Tuning a nanobody against a DUF2623 protein

The target is a DUF2623 domain-containing protein from Enterobacterales, possibly just one domain of it: MKNHFGDGILAGLQASTPQSMSDIRHYCDDYRRGYVCGYAHQRASLRGRQQAAFEAGQLCRRYGLMRDIVAEFFTDVSNPSLVAWFYAGYNQSP

The starting binder is a nanobody (VHH): DVQLVESGGGSVQAGGSLRLSCAASGRTSGIKIMAWFRQAPGKEREFVVAISRSSGSTSYADSVKGRFTISVDNAKDTVYLQMNSLKPEDTAVYYCAAFTRDSRLGRTSEYWGLGTQVTVSS

Predicted complex (target, then binder):
């Protein structure tokens, strides 16, 4: 089996804008989870970690991913509030 | 579960080269991606490069393309970063990261090293 999770991470790390649902729907959940993770990491360098976590939550919901599995990407001991920003994005709270 | 230890950091003049190593130990069989990130003082940690362990496919930040090369020795669970044509803007703490997938639960995790300092003087 190919490394679909890793393929997703690589794609997300290079994305300037998130892939549309018309594109991402052709990929499995492992790819989509990797993509959200990679996108969030590169966005953190541009917009800060809180905004990146919020955007990741929005993508997680848009892509139909299980929120608790993706939320694990944001359980960072150095910033415990990041997971709260993730859930806020998932719930689309401004 | 996974420990990452960076080495090879140091000081160099602009135009010089450094080679970083990151050795992974522990439960390394689940590692899917190994990557380098860096953090300059007062800035957020930024992506540098990543490599897939299975395919060898890579992704580089635009700022390092053509100057930095990642490679992996899967037998030693070690990733290398060859940094050429270094600029003062490359000055940062460089962190090794591993992205894993736990096949038992389908969970994903990320692990980070403590970092190694790279200083490029003009």
């Amino acid at each position: 089996m190919k490394n679909h999770f890793g393929d997703g991470i690589l794609a997300g790390l290079q994305a300037s804008t998130p892939q549309s649902m018309s594109d991402i729907r052709h990929y499995c959940d492992d790819y989509r989870r990797g993509y959200v993770c990679g996108y969030a990491h590169q966005r953190a360098s541009l917009r800060g970690r809180q905004q990146a976590a919020f955007e990741a939550g929005q993508l997680c919901r848009r892509y139909g991913l299980m929120r608790d599995i993706v939320a694990e990407f944001f359980t960072d001991v150095s910033n415990p509030s990041l997971v709260a920003w993730f859930y806020a994005g998932y719930n689309q709270s401004p | 579960d996974v420990q990452l230890v960076e080495s090879g950091g140091g000081s160099v003049q602009a135009g010089g080269s450094l080679r970083l190593s990151c050795a992974a130990s522990g439960r390394t069989s689940g590692i899917k991606i190994m990557a380098w990130f860096r953090q300059a003082p007062g800035k957020e940690r930024e992506f540098v490069v990543a490599i897939s362990r299975s395919s060898g496919s890579t992704s580089y930040a635009d700022s390092v393309k053509g100057r930095f090369t990642i490679s992996v020795d899967n037998a030693k669970d070690t990733v290398y970063l060859q940094m050429n044509s270094l600029k003062p803007e490359d000055t940062a703490v460089y962190y090794c990261a591993a992205f894993t997938r736990d096949s038992r639960l389908g969970r994903t995790s990320e692990y980070w090293g403590l970092g190694t300092q790279v200083t490029v003087s003009s």

The site is mostly helical. It has a hydrophobic patch, formed by the target's Phe5, Ile9, Leu10, Leu13 and Phe73, with polar and charged residues around it, including Asn3, Gln14, Asp30, His41 and Glu72. The nanobody meets it with all three binding loops (CDR1, CDR2 and CDR3) and part of its framework. Residues are numbered sequentially along each chain, with no antibody numbering scheme.

Every structure and outcome here is a computed prediction that has not been checked by experiment. Each candidate is built on the best design so far, the current lead, and compared with it.

1. Suppose Arg107 is changed to Ile. Would the nanobody become a poorer binder? Result: Yes, a poorer one is predicted. In the starting design, this CDR3 arginine forms a salt bridge with the target's Glu72. Isoleucine has no charge to offer in its place, and the model cannot position the candidate reliably. The bridge probably helps hold this version of the nanobody on the site.

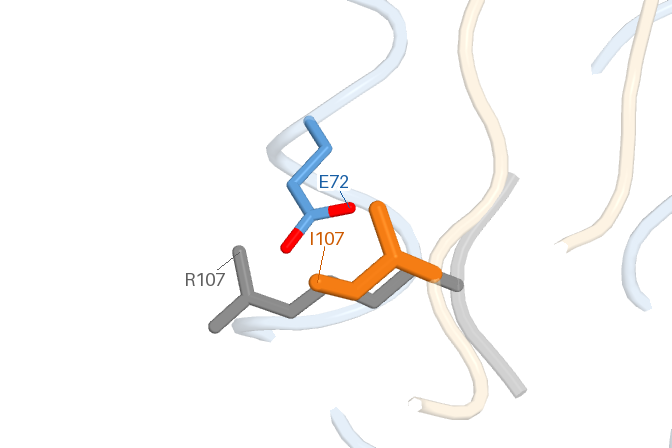
Arg107 to Ile beside the target's Glu72, with the candidate laid onto the earlier pose, the old side chain in gray, the new one in orange and target residues in blue. Here and below, any dashes link polar atoms that lie close in one sampled model; the text goes by what most predictions agree on, which may be fewer bonds.

2. Is Thr108 to Ile an improvement over the current lead? Result: No, it is a predicted step backward. Thr108, in CDR3, rests against the target's Phe5 and Phe73. A more hydrophobic residue might seem a natural partner for aromatic rings, but no dependable binding pose emerges. Isoleucine may be too large for the space.

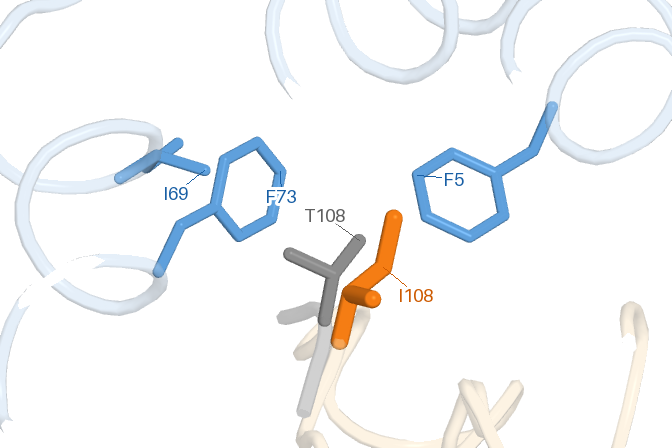
Thr108 to Ile, laid onto the earlier pose, with the target's Phe5, Ile69 and Phe73.

3. Is the combination of Ser54 to Arg, Phe99 to Leu and Glu110 to Phe an improvement or a regression? Result: A regression in predicted binding. In the lead, CDR2's Ser54 only grazes the target's Asn3. In CDR3, Phe99 lies against the target's Ile9, Cys37 and His41, and Glu110 hydrogen bonds to that same histidine. The candidate's position is uncertain. Losing both a broad ring and a hydrogen bond acceptor around the histidine could be costly, though no single change can be blamed.

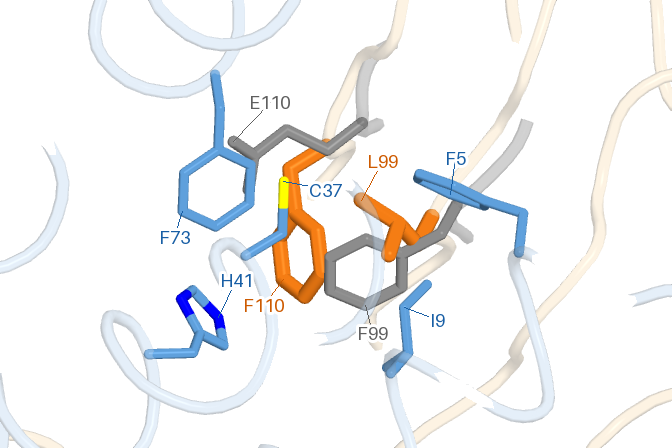
Phe99 to Leu and Glu110 to Phe, with the target's Phe5, Ile9, Cys37, His41 and Phe73.

4. Would Ile33 to Ala, Phe99 to Leu and Arg101 to Gln together be expected to raise or lower binding? Result: Lower it, most likely. CDR1's Ile33 covers the target's Gly6, Ile9 and Leu10, while CDR3's Arg101 leans on the target's Phe5 and forms a salt bridge with its Asp30. Glutamine would remove a possible repulsion from the target's nearby Arg33, but also the bridge. With two hydrophobic side chains trimmed as well, the model finds no clear placement, and the individual costs cannot be separated.

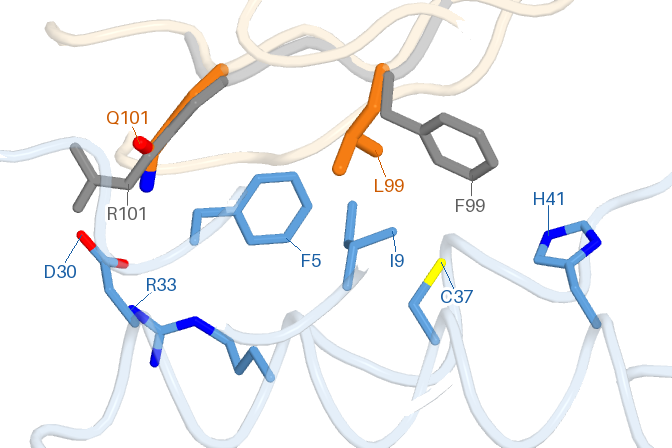
Phe99 to Leu and Arg101 to Gln, laid onto the earlier pose, with target residues including Ile9, Asp30, Arg33 and His41.

5. Suppose Ala50 becomes Gly. Would binding suffer? Result: Yes, the prediction is a poorer binder. Ala50, in CDR2, makes only faint contact with the target's Leu10 and Leu13, which hardly explains why the candidate has no reliable pose. Glycine may loosen the backbone or leave a small gap beside those leucines.

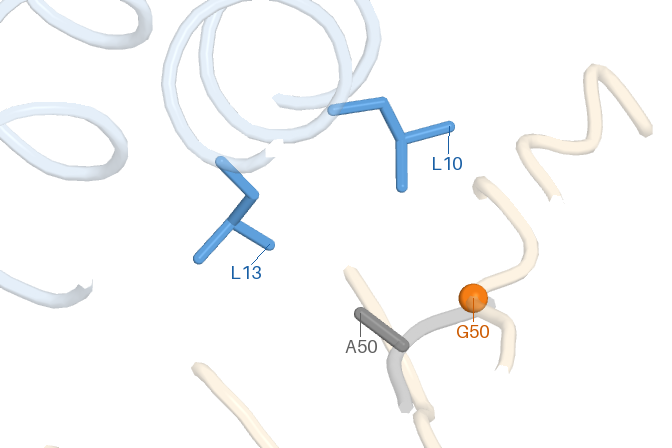
Ala50 to Gly, next to the target's Leu10 and Leu13.

6. Does Ser54 to Asp improve on the current lead? Result: No, it is a step backward in the model. The serine just brushes the target's Asn3, so there is little contact to lose, yet the candidate cannot be placed with confidence. Perhaps this CDR2 turn accommodates a larger, charged side chain poorly.

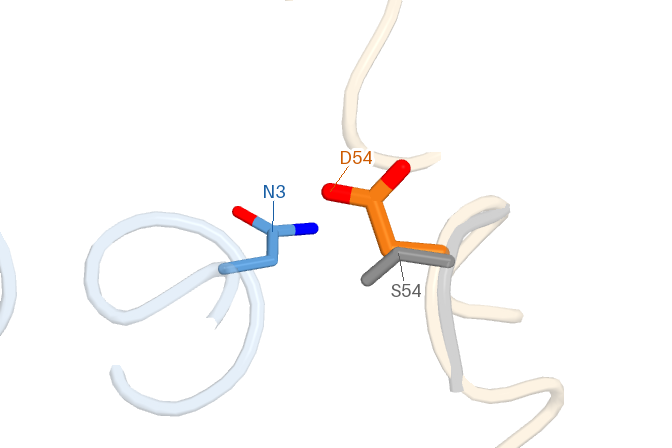
Ser54 to Asp, laid onto the earlier pose, near the target's Asn3.

7. Do Lys32 to Leu, Ile33 to Leu and Ser57 to Arg add up to an improvement or a regression? Result: A predicted regression. CDR1's Lys32 lies along the target's Asn3 and Phe5, and its backbone hydrogen bonds to the asparagine. Leucine at 33 keeps the hydrophobic character but moves the branch point, and arginine adds bulk and charge where CDR2's Ser57 skims the target's Leu10. Any of these might spoil the fit, and the modelled complex is too uncertain to say which.

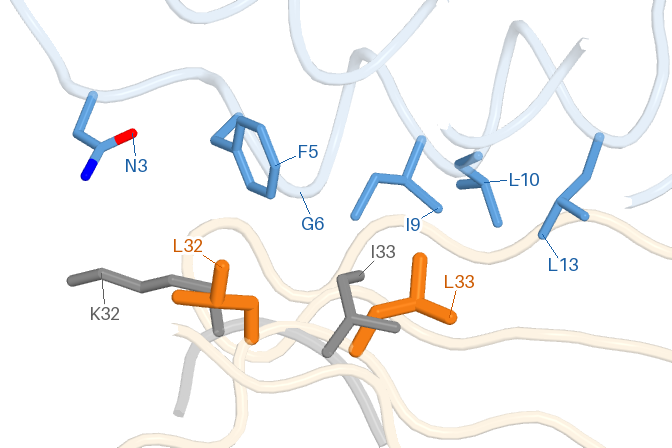
Ile33 to Leu and Lys32 to Leu, with target residues including Asn3, Phe5, Ile9 and Leu10.

8. Should Gly106 to Leu, Arg107 to Lys and Thr108 to Ile raise or lower binding? Result: They are expected to lower it. This CDR3 stretch passes the target's Ile69, Glu72 and Phe73. Lysine keeps the positive charge facing the glutamate, but both flanking residues grow, and no settled pose results. Ile108 was unfavorable alone in candidate 2, so it may be enough to explain the loss.

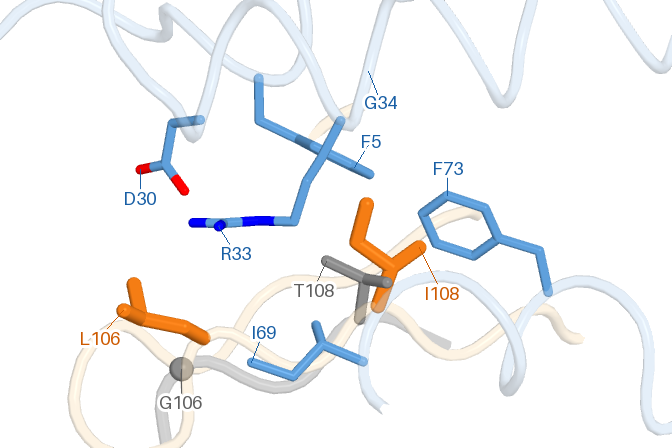
Thr108 to Ile and Gly106 to Leu, laid onto the earlier pose, with target residues including Phe5, Arg33, Ile69 and Phe73.

9. Suppose Thr108 is changed to Ser. Would this make a poorer binder? Result: No, a far better one is predicted. Serine touches the target's Phe5 and Phe73 just as threonine does, so the contacts alone do not explain the gain. Taken with the isoleucine result, it suggests a tight spot where dropping a methyl group lets CDR3 settle more comfortably. This candidate becomes the current lead.

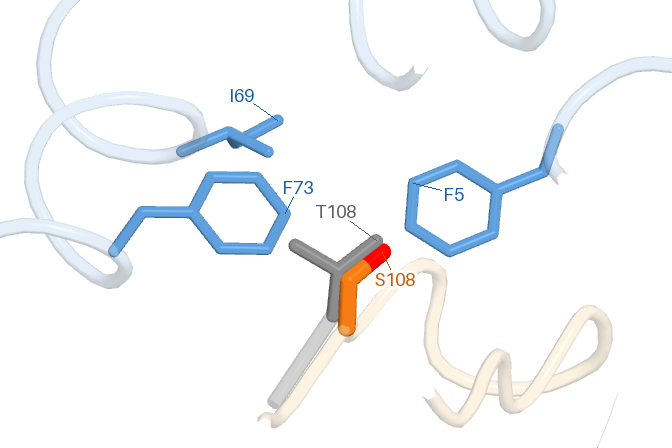
Thr108 to Ser, with the target's Phe5, Ile69 and Phe73.

10. Is Ile33 to Val an improvement over the current lead? Result: No, predicted binding takes a step backward. The shorter valine still meets the target's Gly6 and Ile9 but no longer reaches its Leu10. CDR3 contacts shift too: the nanobody's Ser109 replaces Ser108 against the target's Phe73, and Glu110 stops packing against the target's His41. Leaving the leucine less well covered may be the cost. The lead keeps Ile33.

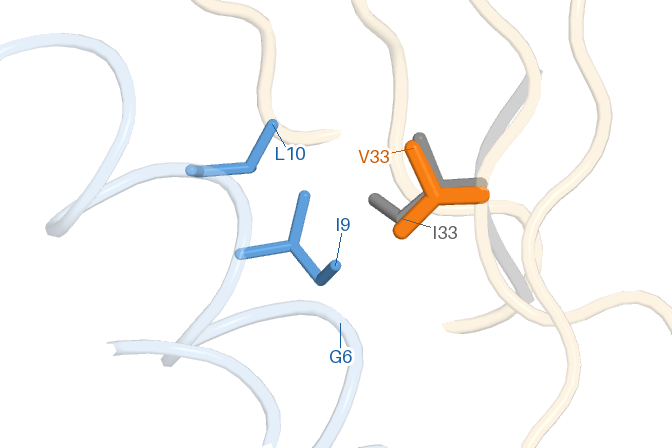
Ile33 to Val, with the target's Gly6, Ile9 and Leu10.

11. Is pairing Ser57 to Met with Ser59 to Arg an improvement or a regression? Result: A large predicted regression. In CDR2, Ser59 sits against the target's Leu10 and hydrogen bonds to its Gln14, while Ser57 lightly touches the same leucine. With long side chains at both positions, the model loses any dependable placement. Crowding against the helix and loss of the serine's bond are plausible causes, though neither change is tested alone.

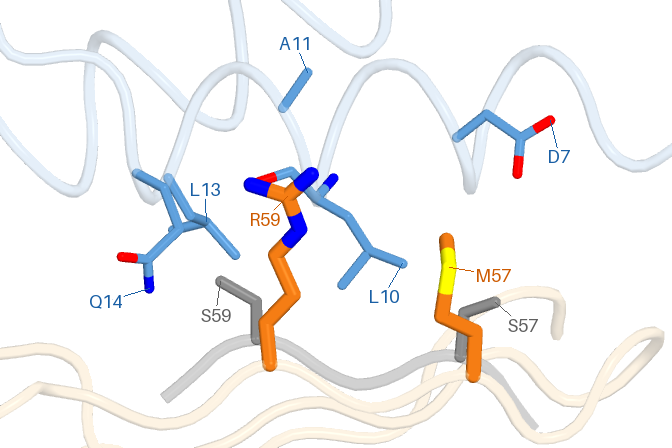
Ser59 to Arg and Ser57 to Met, with target residues including Asp7, Leu10 and Gln14.

12. Would Ile33 to Val together with Ser54 to Gly be expected to raise or lower binding? Result: Raise it, most likely. Gly54 has no lasting contact with the target, but its neighbors gain some. The nanobody's Ala50 and Ser52 now press on the target's Leu10, and the backbone of Arg53 hydrogen bonds to the target's Asn3. Val33 reaches the leucine this time, too. Glycine is the only difference from candidate 10, so it appears to help in this setting, perhaps by letting CDR2 bend closer. Both changes enter the current lead.

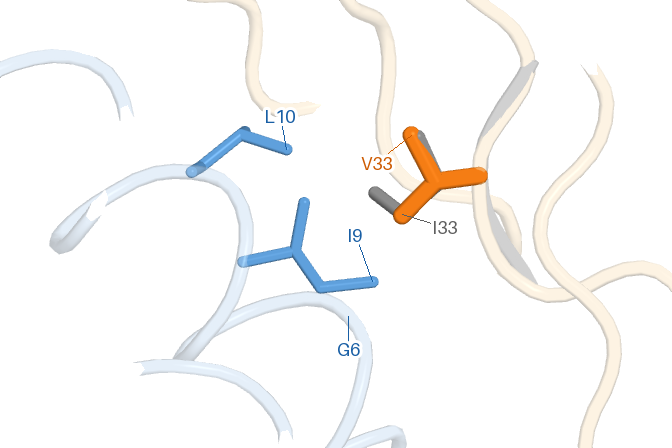
Ile33 to Val in candidate 12, with the target's Gly6, Ile9 and Leu10.

13. Suppose Arg107 to Ile is made in this lead. Would it become a poorer binder? Result: No, it is predicted to be about as good as before. Unlike in the starting design, Arg107 here only grazes the target's Glu72, and isoleucine does the same. With no salt bridge to lose, the change that hurt in candidate 1 seems to cost little. The lead keeps its arginine.

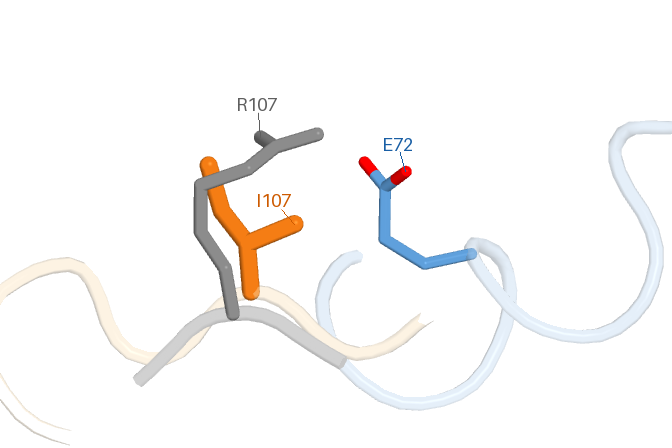
Arg107 to Ile in candidate 13, beside the target's Glu72.

14. Do Ser52 to Val, Arg53 to Gln and Gly106 to Tyr improve on the current lead? Result: No, predicted binding is on par. In CDR2, Val52 gives up serine's hydrogen bond to the target's Asn3 and packs against its Asn3, Gly6 and Leu10, while the nanobody's Val33 and Ala50 lose their packing on that leucine. Gln53 keeps the backbone bond to the asparagine, which needs no particular side chain. CDR3's Tyr106 merely brushes the target's Arg33, Ile69 and Glu72. Gains and losses may cancel, and the lead is unchanged.

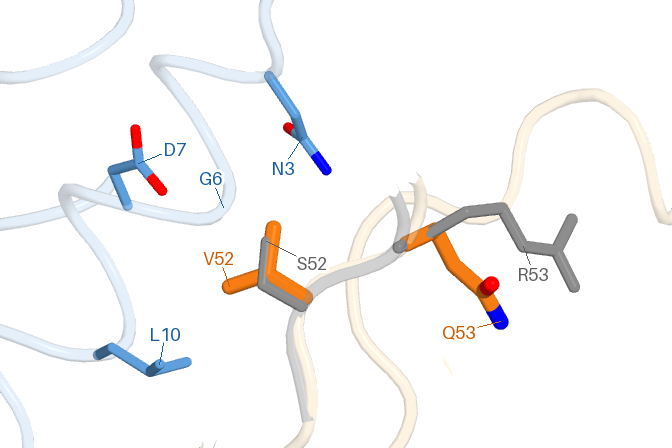
Ser52 to Val and Arg53 to Gln, with the target's Asn3, Gly6, Asp7 and Leu10.

15. Is Glu110 to Asn an improvement or a regression? Result: A regression, according to the model. The glutamate hydrogen bonds to the target's His41, whereas the shorter, neutral asparagine makes only glancing contact with that histidine and the target's Phe73. The nanobody's Ala50 also loses its packing on the target's Leu10. Position 110 probably needs glutamate's reach, its charge or both, so Glu110 stays.

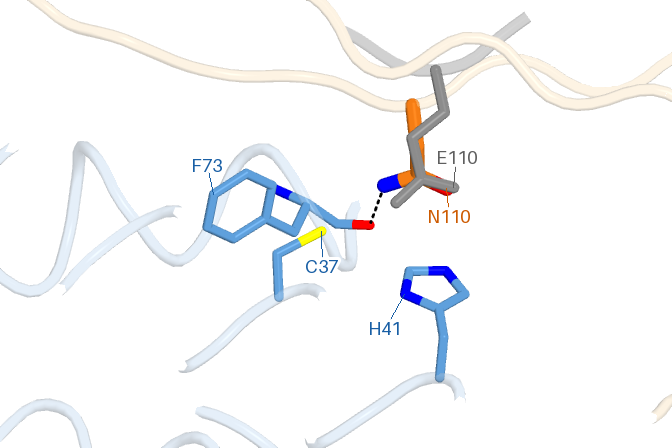
Glu110 to Asn, with the target's Cys37, His41 and Phe73.

16. Would Ser52 to Ala, Ser55 to Asn and Ser57 to Asn be expected to raise or lower binding? Result: Raise it, most likely. Ser55 and Ser57 scarcely touch the target, but both asparagines hydrogen bond to its Asp7, their amides being good donors for a carboxylate. Ala52 gives up the bond to the target's Asn3 and nestles against its Gly6 and Leu10, while Ala50 comes away from that leucine. The new bonds are a plausible source of the gain, although these CDR2 changes are only tested together. All three are carried forward.

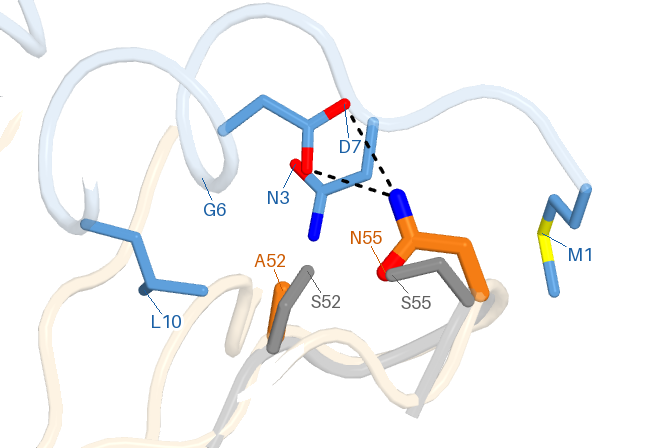
Ser52 to Ala and Ser55 to Asn, with target residues including Asn3, Gly6, Asp7 and Leu10.

Candidate 16 is the best design overall. It carries Ile33 to Val, Ser52 to Ala, Ser54 to Gly, Ser55 to Asn, Ser57 to Asn and Thr108 to Ser. Its interface is modelled with confidence, and it is predicted to bind far better than the starting nanobody.

Its sequence is: DVQLVESGGGSVQAGGSLRLSCAASGRTSGIKVMAWFRQAPGKEREFVVAIARGNGNTSYADSVKGRFTISVDNAKDTVYLQMNSLKPEDTAVYYCAAFTRDSRLGRSSEYWGLGTQVTVSS

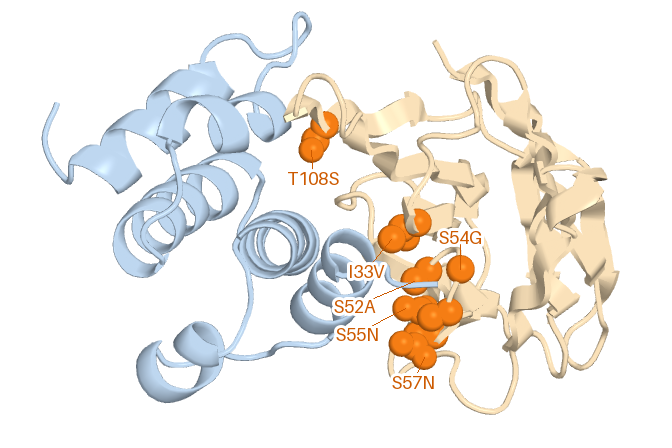
The whole final complex, with the target in pale blue, the nanobody in pale orange and the side chains that differ from the start as orange spheres.

What does this target want from a binder? The predictions favor compact side chains against its hydrophobic patch. The nanobody's Val33 and Ala52 cover the helix around the target's Gly6 and Leu10, with Val33 favored only alongside Gly54. A small serine at 108 suits the space beside the target's Phe73, and its backbone hydrogen bonds to the target's Glu72 in the final model. The nanobody's aromatic residues sit nearby: Phe47 meets the target's Leu13, and Phe37, Phe99 and Trp112 gather around its His41.

Around that core, the predictions favor polar partners with the reach to make a bond: Asn55 and Asn57 for the target's Asp7, Ser59 for its Gln14, Arg101 for its Asp30 and Glu110 for its His41. The nanobody's backbone at 32 and 53 holds the target's Asn3. Arginine at 107 seems to matter only when it actually forms its salt bridge.

The predictions argue against isoleucine at 108, aspartate at 54, glycine at 50, asparagine at 110, and long side chains at 57 and 59 together. Leucine at 99 appears only in unfavorable combinations, so phenylalanine is the safer choice there.